User: An arginine on one helix of my target, an Rrf2 family protein from Paenibacillaceae, marks a site it shares with a glycine-rich loop and a small nonpolar patch. How does my 75-residue minibinder meet it?

Target: MKKAKHTCPSNSKAFGLALQALVFMSNSSNRYPSNNIADQLCSEATLIRRILAKLAQENILEVREGRDGGYRMKQPPESVTLADIYLSLQTEASLCEGMLDSTGDHSFGMQMHDMFNDITGEINHSVLEILRKYTIADMAKRMSPIMEN

Starting binder: SPADARQARLDAMGDGLWQDFLALEAAGYGPAERRRRFTDIENNFQNLYDVFYVKELSAERARAQWDEAIRRFNQ

The predicted pose of the binder on its target:
């Protein structure tokens, strides 16, 4: 595993933080500053700012300046799948990343890398197919029945 | 260009927040109210930073203003 490729917590952690932020924002038309979202998720503001900015650049969120500024979902929660978020953040499964990183620069290693590339492609495809089954609204709904009753 | 226009608009918003700080500095509020108003200005600068960052525009001017505001507020 190449630690130099991780600029902060793992890519999978960023995906999890993004999902939590979107669920938090999904029940309101309010805008939330990045610092407030970071506090809600008990995460550092720099990491949260990067995640939210990427989601805004991918048109999942919108951002506004001013006293009533901050982030808001640009798309309805029922139209945003977990696969959309996975792709927007360029998420890679830790298993796939580790497999590809393990191979050496010699003939055997390069042949294994090619084979692993095919296998990891199938794994990522399967992950996306599963994630497409769920929306941000689906996740929020599971939270809402507990909170309301 | 559209990017230059967005840059100028965001810089002008930062200038406005700087003027809000100068007004706060001059106003003579008690410590609690002074703190509350400074926090509001801080939040507005943070929201502005988020926009600069998302749009890949330079926040250099607003950052300089905010750094100076922090320095003077803590004096």
């Amino acid at each position: 595993m190449k630690k130099a490729k991780h600029t902060c917590p793992s890519n999978s952690k960023a995906f999890g933080l993004a999902l939590q932020a979107l669920v938090f924002m999904s029940n309101s038309s309010n805008r939330y500053p990045s610092n407030n979202i970071a506090d809600q998720l008990c995460s550092e503001a720099t990491l949260i700012r990067r995640i939210l900015a990427k989601l805004a650049q991918e048109n999942i969120l919108e951002v506004r300046e001013g006293r009533d500024g901050g982030y808001r979902m640009k798309q309805p929660p029922e139209s945003v799948t977990l696969a959309d978020i996975y792709l927007s953040l360029q998420t890679e499964a830790s298993l796939c990343e580790g497999m590809l990183d393990s191979t050496g620069d010699h003939s055997f290693g390069m042949q294994m890398h090619d084979m692993f590339n095919d296998i990891t492609g199938e794994i990522n495809h399967s992950v996306l197919e599963i994630l497409r089954k769920y929306t941000i609204a689906d996740m929020a709904k599971r939270m809402s029945p507990i909170m309301e009753n | 260009s559209p990017a230059d226009a967005r840059q100028a608009r965001l810089d002008a918003m930062g200038d406005g927040l700087w003027q809000d700080f100068l007004a706060l500095e001059a106003a003579g509020y008690g410590p609690a109210e002074r703190r509350r108003r400074f926090t509001d200005i801080e939040n507005n600068f943070q929201n502005l930073y988020d926009v600069f960052y998302v749009k890949e525009l330079s926040a250099e001017r607003a950052r300089a203003q905010w750094d100076e505001a922090i320095r003077r507020f803590n004096q």

Expert: Mainly through its second helix, which faces that arginine, target Arg49. All structures and binding outcomes here are computed predictions rather than measurements. Each variant makes replacements in the best design so far and is compared with it.

User: Is Leu10→Arg an upgrade?

Expert: No, a predicted downgrade. Leu10, on the binder's first helix, has no steady target contact, and the variant cannot be placed reliably, so contacts don't explain the result.

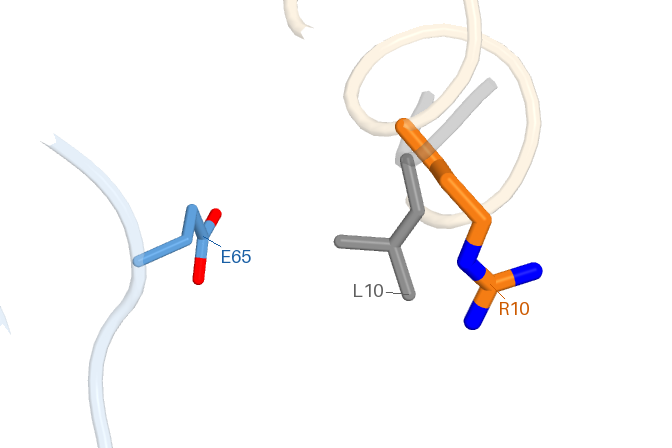
Leu10→Arg overlaid on the earlier pose near target Glu65, with the old side chain gray, the new one orange and target residues blue. Here and below, any dashes link polar atoms that lie close in one sampled model; the discussion ignores those that don't recur across predictions.

User: Say we combine Leu10→His and Asp50→Thr. Gain, loss, or no real change?

Expert: A predicted loss. Binder Asp50, on the second helix, hydrogen-bonds to target Ser34, forms a salt bridge with Arg49 and rests against Tyr71. The variant's placement is uncertain. Losing the charge may hurt, but either replacement could be responsible.

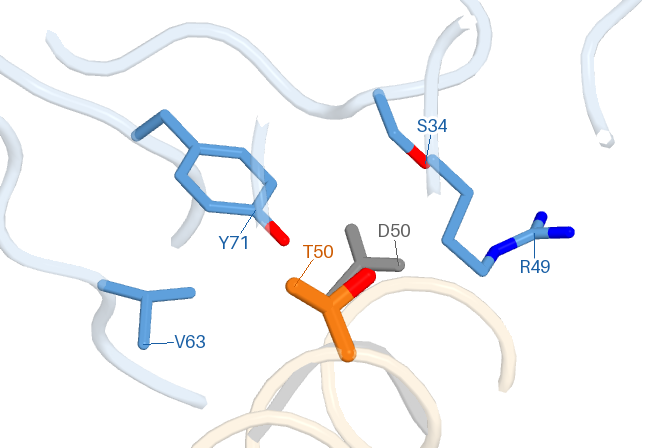
Asp50→Thr overlaid on the earlier pose, with target Ser34, Arg49 and Tyr71.

User: What is the expected outcome of Asn47→Met?

Expert: Likely impaired. Binder Asn47 lies against target Glu65 and Gly69 and hydrogen-bonds to the Gly66 backbone. No dependable pose emerges with methionine, which may be too long to sit beside this loop.

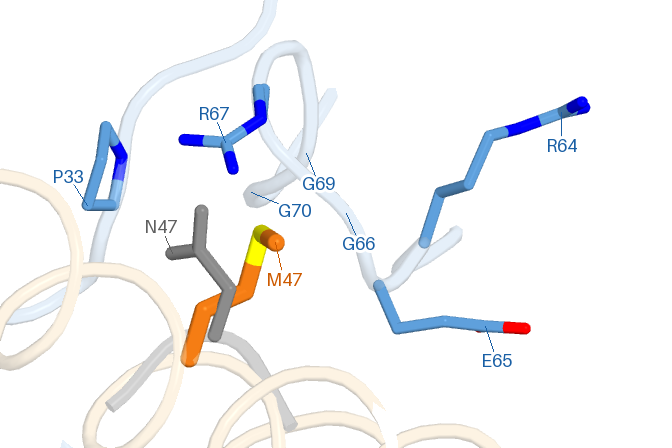
Asn47→Met overlaid on the earlier pose, with target Glu65, Gly66 and Gly69.

User: Is Asp50→Pro an upgrade?

Expert: No, a computed downgrade, with no clear docking position. Proline lacks the carboxylate that engages target Ser34 and Arg49, and it probably strains the binder's helix too.

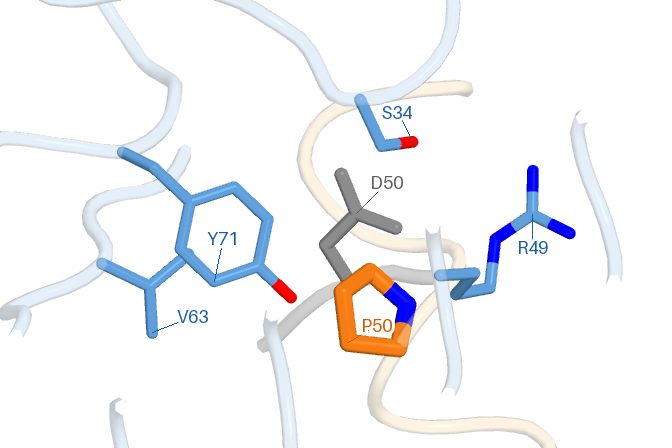
Asp50→Pro overlaid on the earlier pose, with target Ser34 and Arg49.

User: Suppose we pair Met13→Ser with Val54→His. Gain, loss, or neither?

Expert: A modelled loss. Binder Met13 leans on target Glu65, while binder Val54 fills the patch of target Ala53, Ala56, Val63 and Tyr71. Either replacement could spoil that packing, but the new contacts are unresolved.

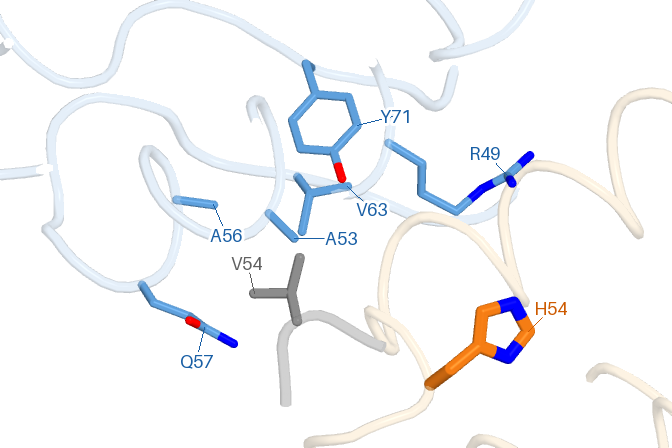
Val54→His overlaid on the earlier pose, with target Ala53, Ala56, Val63 and Tyr71.

User: What should I expect from Asn44→Met?

Expert: Binding is predicted to be impaired. Binder Asn44 touches target Arg67 and hydrogen-bonds to its backbone. The variant has no trustworthy pose, perhaps because this loop edge prefers a polar amide to a greasy side chain.

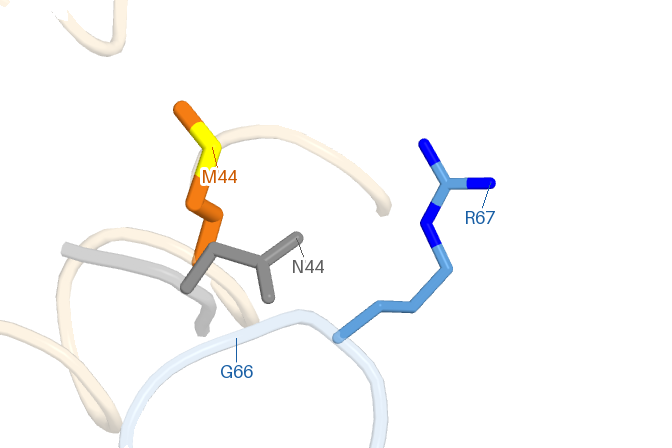
Asn44→Met beside target Gly66 and Arg67.

User: Is Asn47→Gln an upgrade?

Expert: No, a predicted downgrade, with uncertain placement. Glutamine retains the amide that asparagine offers target Gly66, so its extra length is the likely problem, as with methionine here.

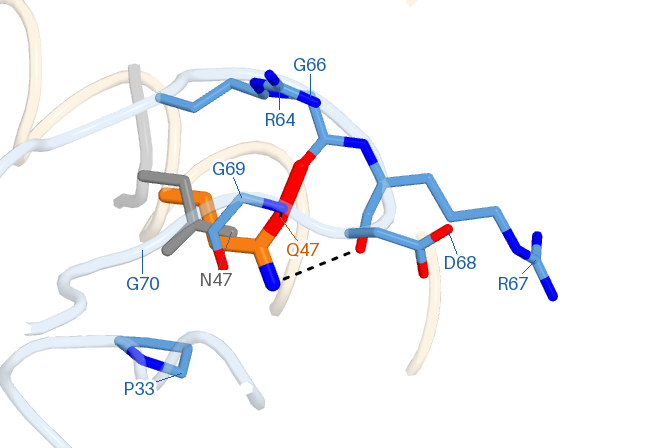
Asn47→Gln beside target Gly66, Arg67 and Gly69.

User: Say we introduce Val54→Arg. Gain, loss, or no real change?

Expert: An expected loss, and no convincing complex emerges. A long, charged side chain presumably fits poorly where compact valine meets the target's nonpolar patch.

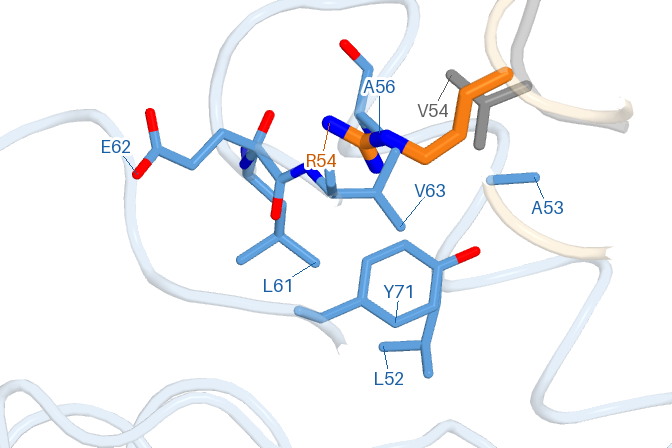
Val54→Arg overlaid on the earlier pose, with target Ala53, Ala56, Val63 and Tyr71.

User: Give me the expected outcome of Asp20→Thr.

Expert: Likely impaired. Asp20, on the binder's first helix, makes no lasting target contact, and the variant's pose is unresolved. The contacts offer no explanation.

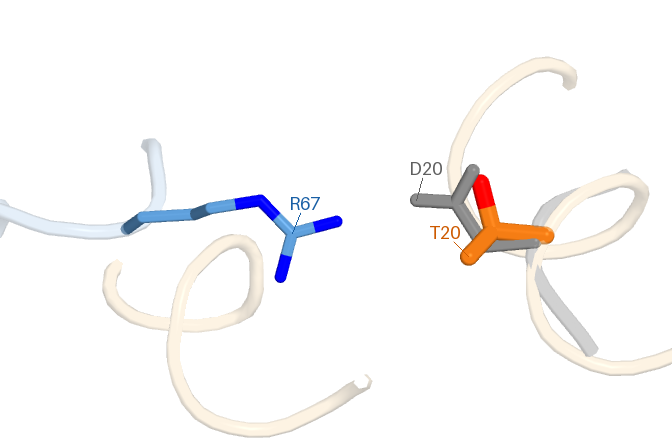
Asp20→Thr overlaid on the earlier pose, with target Arg67.

User: Is Asn44→Gln an upgrade?

Expert: Yes, a large predicted upgrade, and it becomes the best design so far. Gln44 gives up the backbone hydrogen bond to target Arg67 but lies against both Gly66 and Arg67. Elsewhere, binder Tyr53 leaves target Arg50. Since methionine fares worse here, the benefit plausibly comes from reach combined with a polar tip.

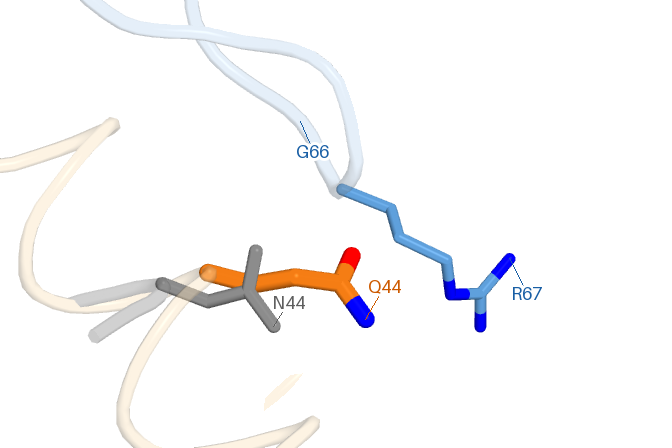
Asn44→Gln beside target Gly66 and Arg67.

User: Suppose we add Tyr53→Glu. Gain, loss, or neither?

Expert: No real change is predicted, so Tyr53 stays. Glutamate keeps tyrosine's contacts with target Arg49 and Ala53 and adds Arg50. Binder Gln46 switches a hydrogen bond from target Asn35 to Arg49. Possibly offsetting any benefit, binder Arg9 loses its salt bridge to target Glu65, and binder Arg63 nears the like-charged target Arg49.

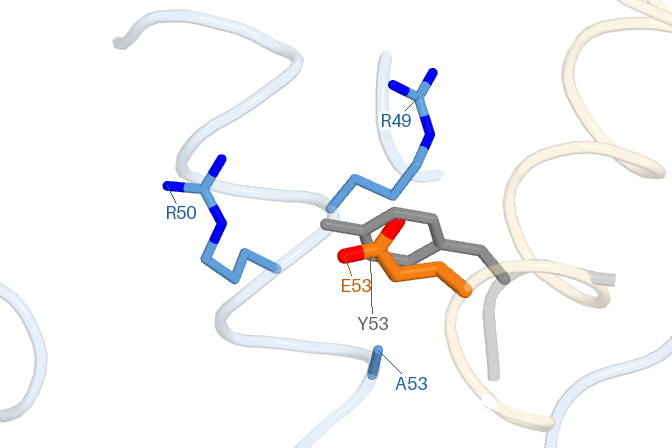
Tyr53→Glu beside target Arg49, Arg50 and Ala53.

User: What is expected from Gln46→Ser with Tyr49→Ile?

Expert: Predicted binding improves, and both carry forward. Binder Gln46 contacts target Pro33, Ser34 and Asn35, whereas serine hydrogen-bonds to target Arg49. Isoleucine only grazes that arginine, where tyrosine rests against it. Binder Tyr53 trades contact with target Ala53 for a backbone hydrogen bond to Gln57. Less bulk may help the helix settle, though neither replacement can be credited alone.

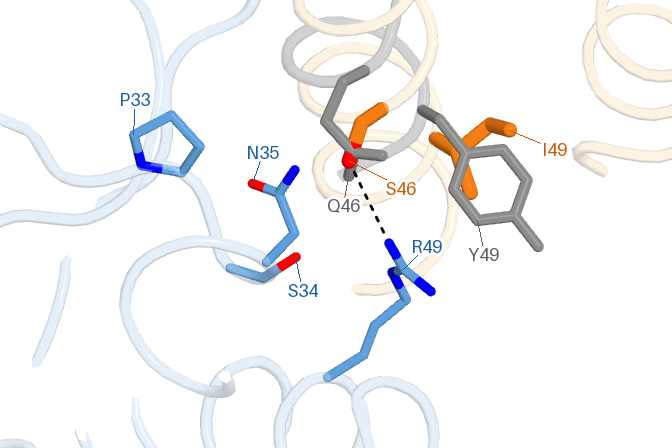
Gln46→Ser and Tyr49→Ile with target Pro33, Ser34, Asn35 and Arg49.

User: Is Trp66→Tyr an upgrade?

Expert: No, more of a sidegrade in the predictions, so Trp66 stays. On the binder's third helix, tryptophan has no steady target contact, and tyrosine merely brushes target Asn35, probably too lightly to matter.

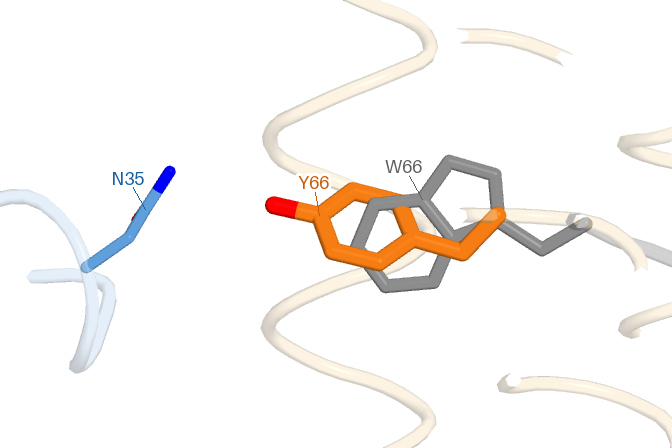
Trp66→Tyr near target Asn35.

User: Say we make Ile49→Glu and Val54→Leu. Gain, loss, or no real change?

Expert: A large predicted loss. Glutamate gains a salt bridge to target Arg49, but leucine lacks valine's contact with target Tyr71 and its backbone hydrogen bond to Gln57. The binder also gains hydrogen bonds to target Asn35 and Asn36, while its Met13, Gln44 and Ser46 let go of target Glu65, Gly66 and Arg49, respectively. Bulkier leucine may shift the helix, but the two effects cannot be separated.

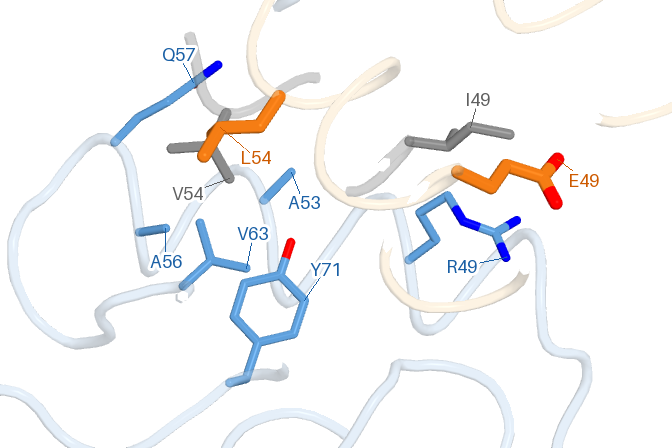
Ile49→Glu and Val54→Leu with target Arg49, Gln57, Val63 and Tyr71.

User: How is Asn47→Ala expected to fare?

Expert: Likely much improved, making it the best design so far. Alanine gives up target Glu65 and the Gly66 hydrogen bond, nestling against Pro33 and Gly69. Binder Ser46 now hydrogen-bonds to the backbone of target Ser34 and Asn35, while binder Tyr53 loses its bond to target Gln57. A small side chain seems to allow a closer fit, consistent with the methionine and glutamine results.

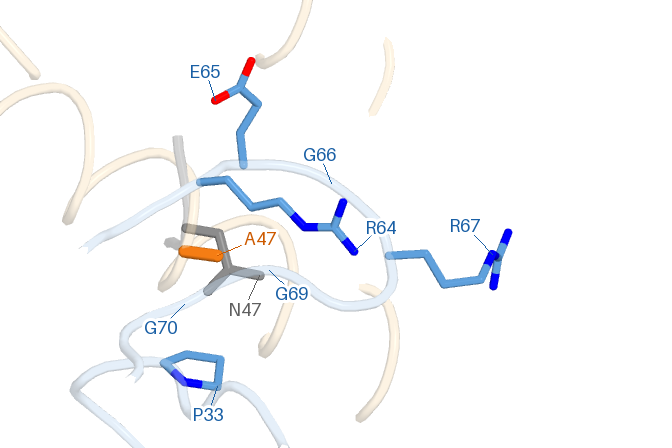
Asn47→Ala among target Pro33, Glu65, Gly66 and Gly69.

User: Is Asp50→Thr on its own an upgrade?

Expert: No, a large computed downgrade, with no reliable pose. Threonine is neutral and branched, so it probably cannot reproduce aspartate's hold on target Ser34 and Arg49.

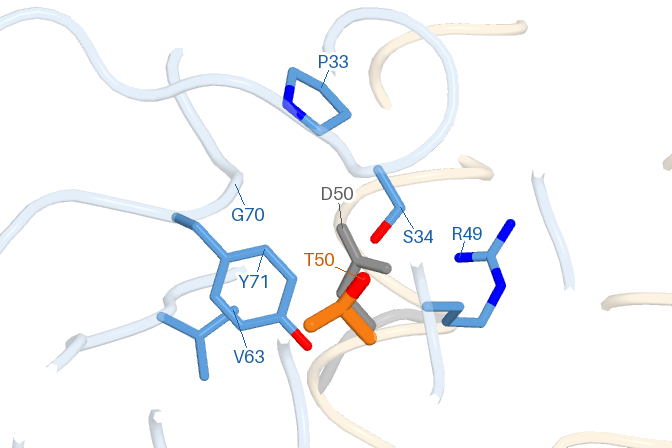
Asp50→Thr overlaid on the earlier pose, with target Ser34, Arg49 and Tyr71.

User: Suppose we combine Glu42→Gln and Asp50→Ser. Gain, loss, or neither?

Expert: A large modelled loss, leaving the binder's position unclear. Binder Glu42 only skims target Asn35, so removing the carboxylate that pairs with target Arg49 is the likelier cause, although this variant doesn't isolate it.

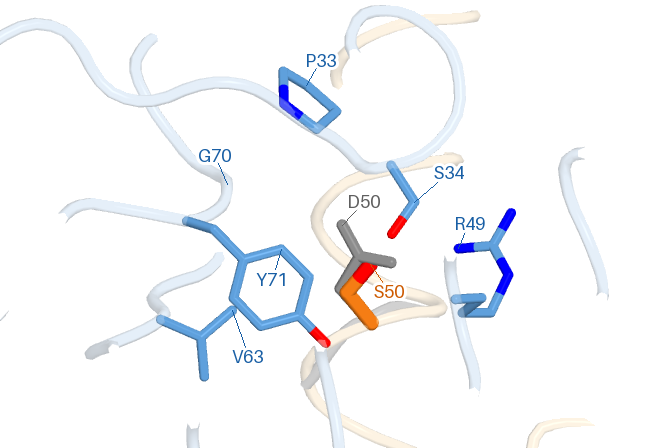
Asp50→Ser overlaid on the earlier pose, with target Ser34, Arg49 and Tyr71.

User: What is the expected outcome of Ser46→Glu with Ala47→Gln?

Expert: Likely much impaired. Glutamate bonds to target Ser34 and Arg49 but drops serine's hydrogen bonds to the target backbone. Glutamine bonds to the backbone of target Gly69 but leaves Pro33. Binder Asp50 and Trp66 also lose packing against target Ser34 and Asn35, respectively. Added bulk at either position may push the surfaces apart.

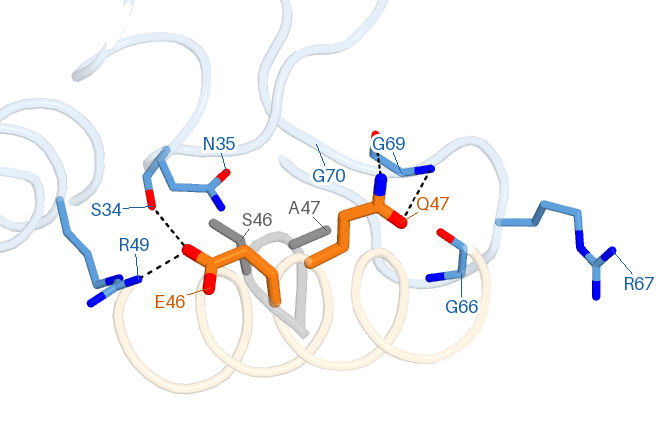
Ser46→Glu and Ala47→Gln with target Ser34, Asn35, Arg49 and Gly69.

User: Which design ranks best overall?

Expert: The one carrying Asn44→Gln, Gln46→Ser, Asn47→Ala and Tyr49→Ile. Its predicted binding is far better than the start's, and its interface is modelled with confidence.

Final binder: SPADARQARLDAMGDGLWQDFLALEAAGYGPAERRRRFTDIENQFSALIDVFYVKELSAERARAQWDEAIRRFNQ

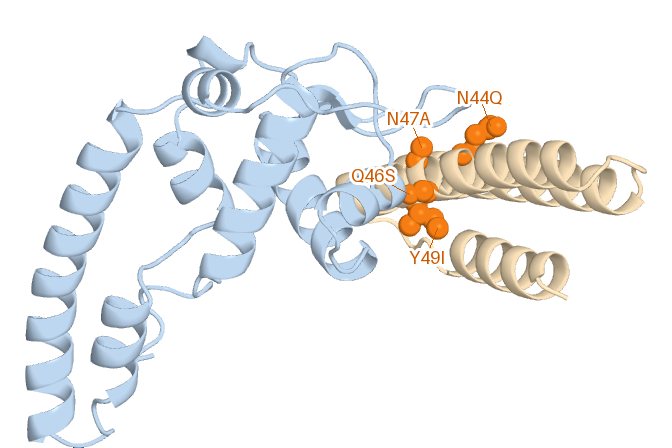
The final complex, with the target pale blue, the binder pale orange and side chains that differ from the start as orange spheres.

User: What does this target want from a binder?

Expert: The predictions favor a helix anchored by binder Asp50, whose carboxylate links target Ser34 and Arg49, and by compact binder Val54 on the nonpolar patch. Along the target's loops, they favor a long polar amide at binder position 44, a tiny side chain at 47, and serine at 46, though serine's benefit appears only together with Ile49. Binder Arg9, Met13 and Val51 gather around target Glu65, and binder Asp40 pairs with target Arg67. Binder position 53 tolerates glutamate, and 66 tolerates tyrosine.

In the binder, the predictions disfavor replacing Asp50, long side chains at 47, methionine at 44, and arginine or possibly other bulky residues at 54. They also argue for keeping Leu10 and Asp20 despite their lack of steady contacts, and against trading a close fit for an extra salt bridge.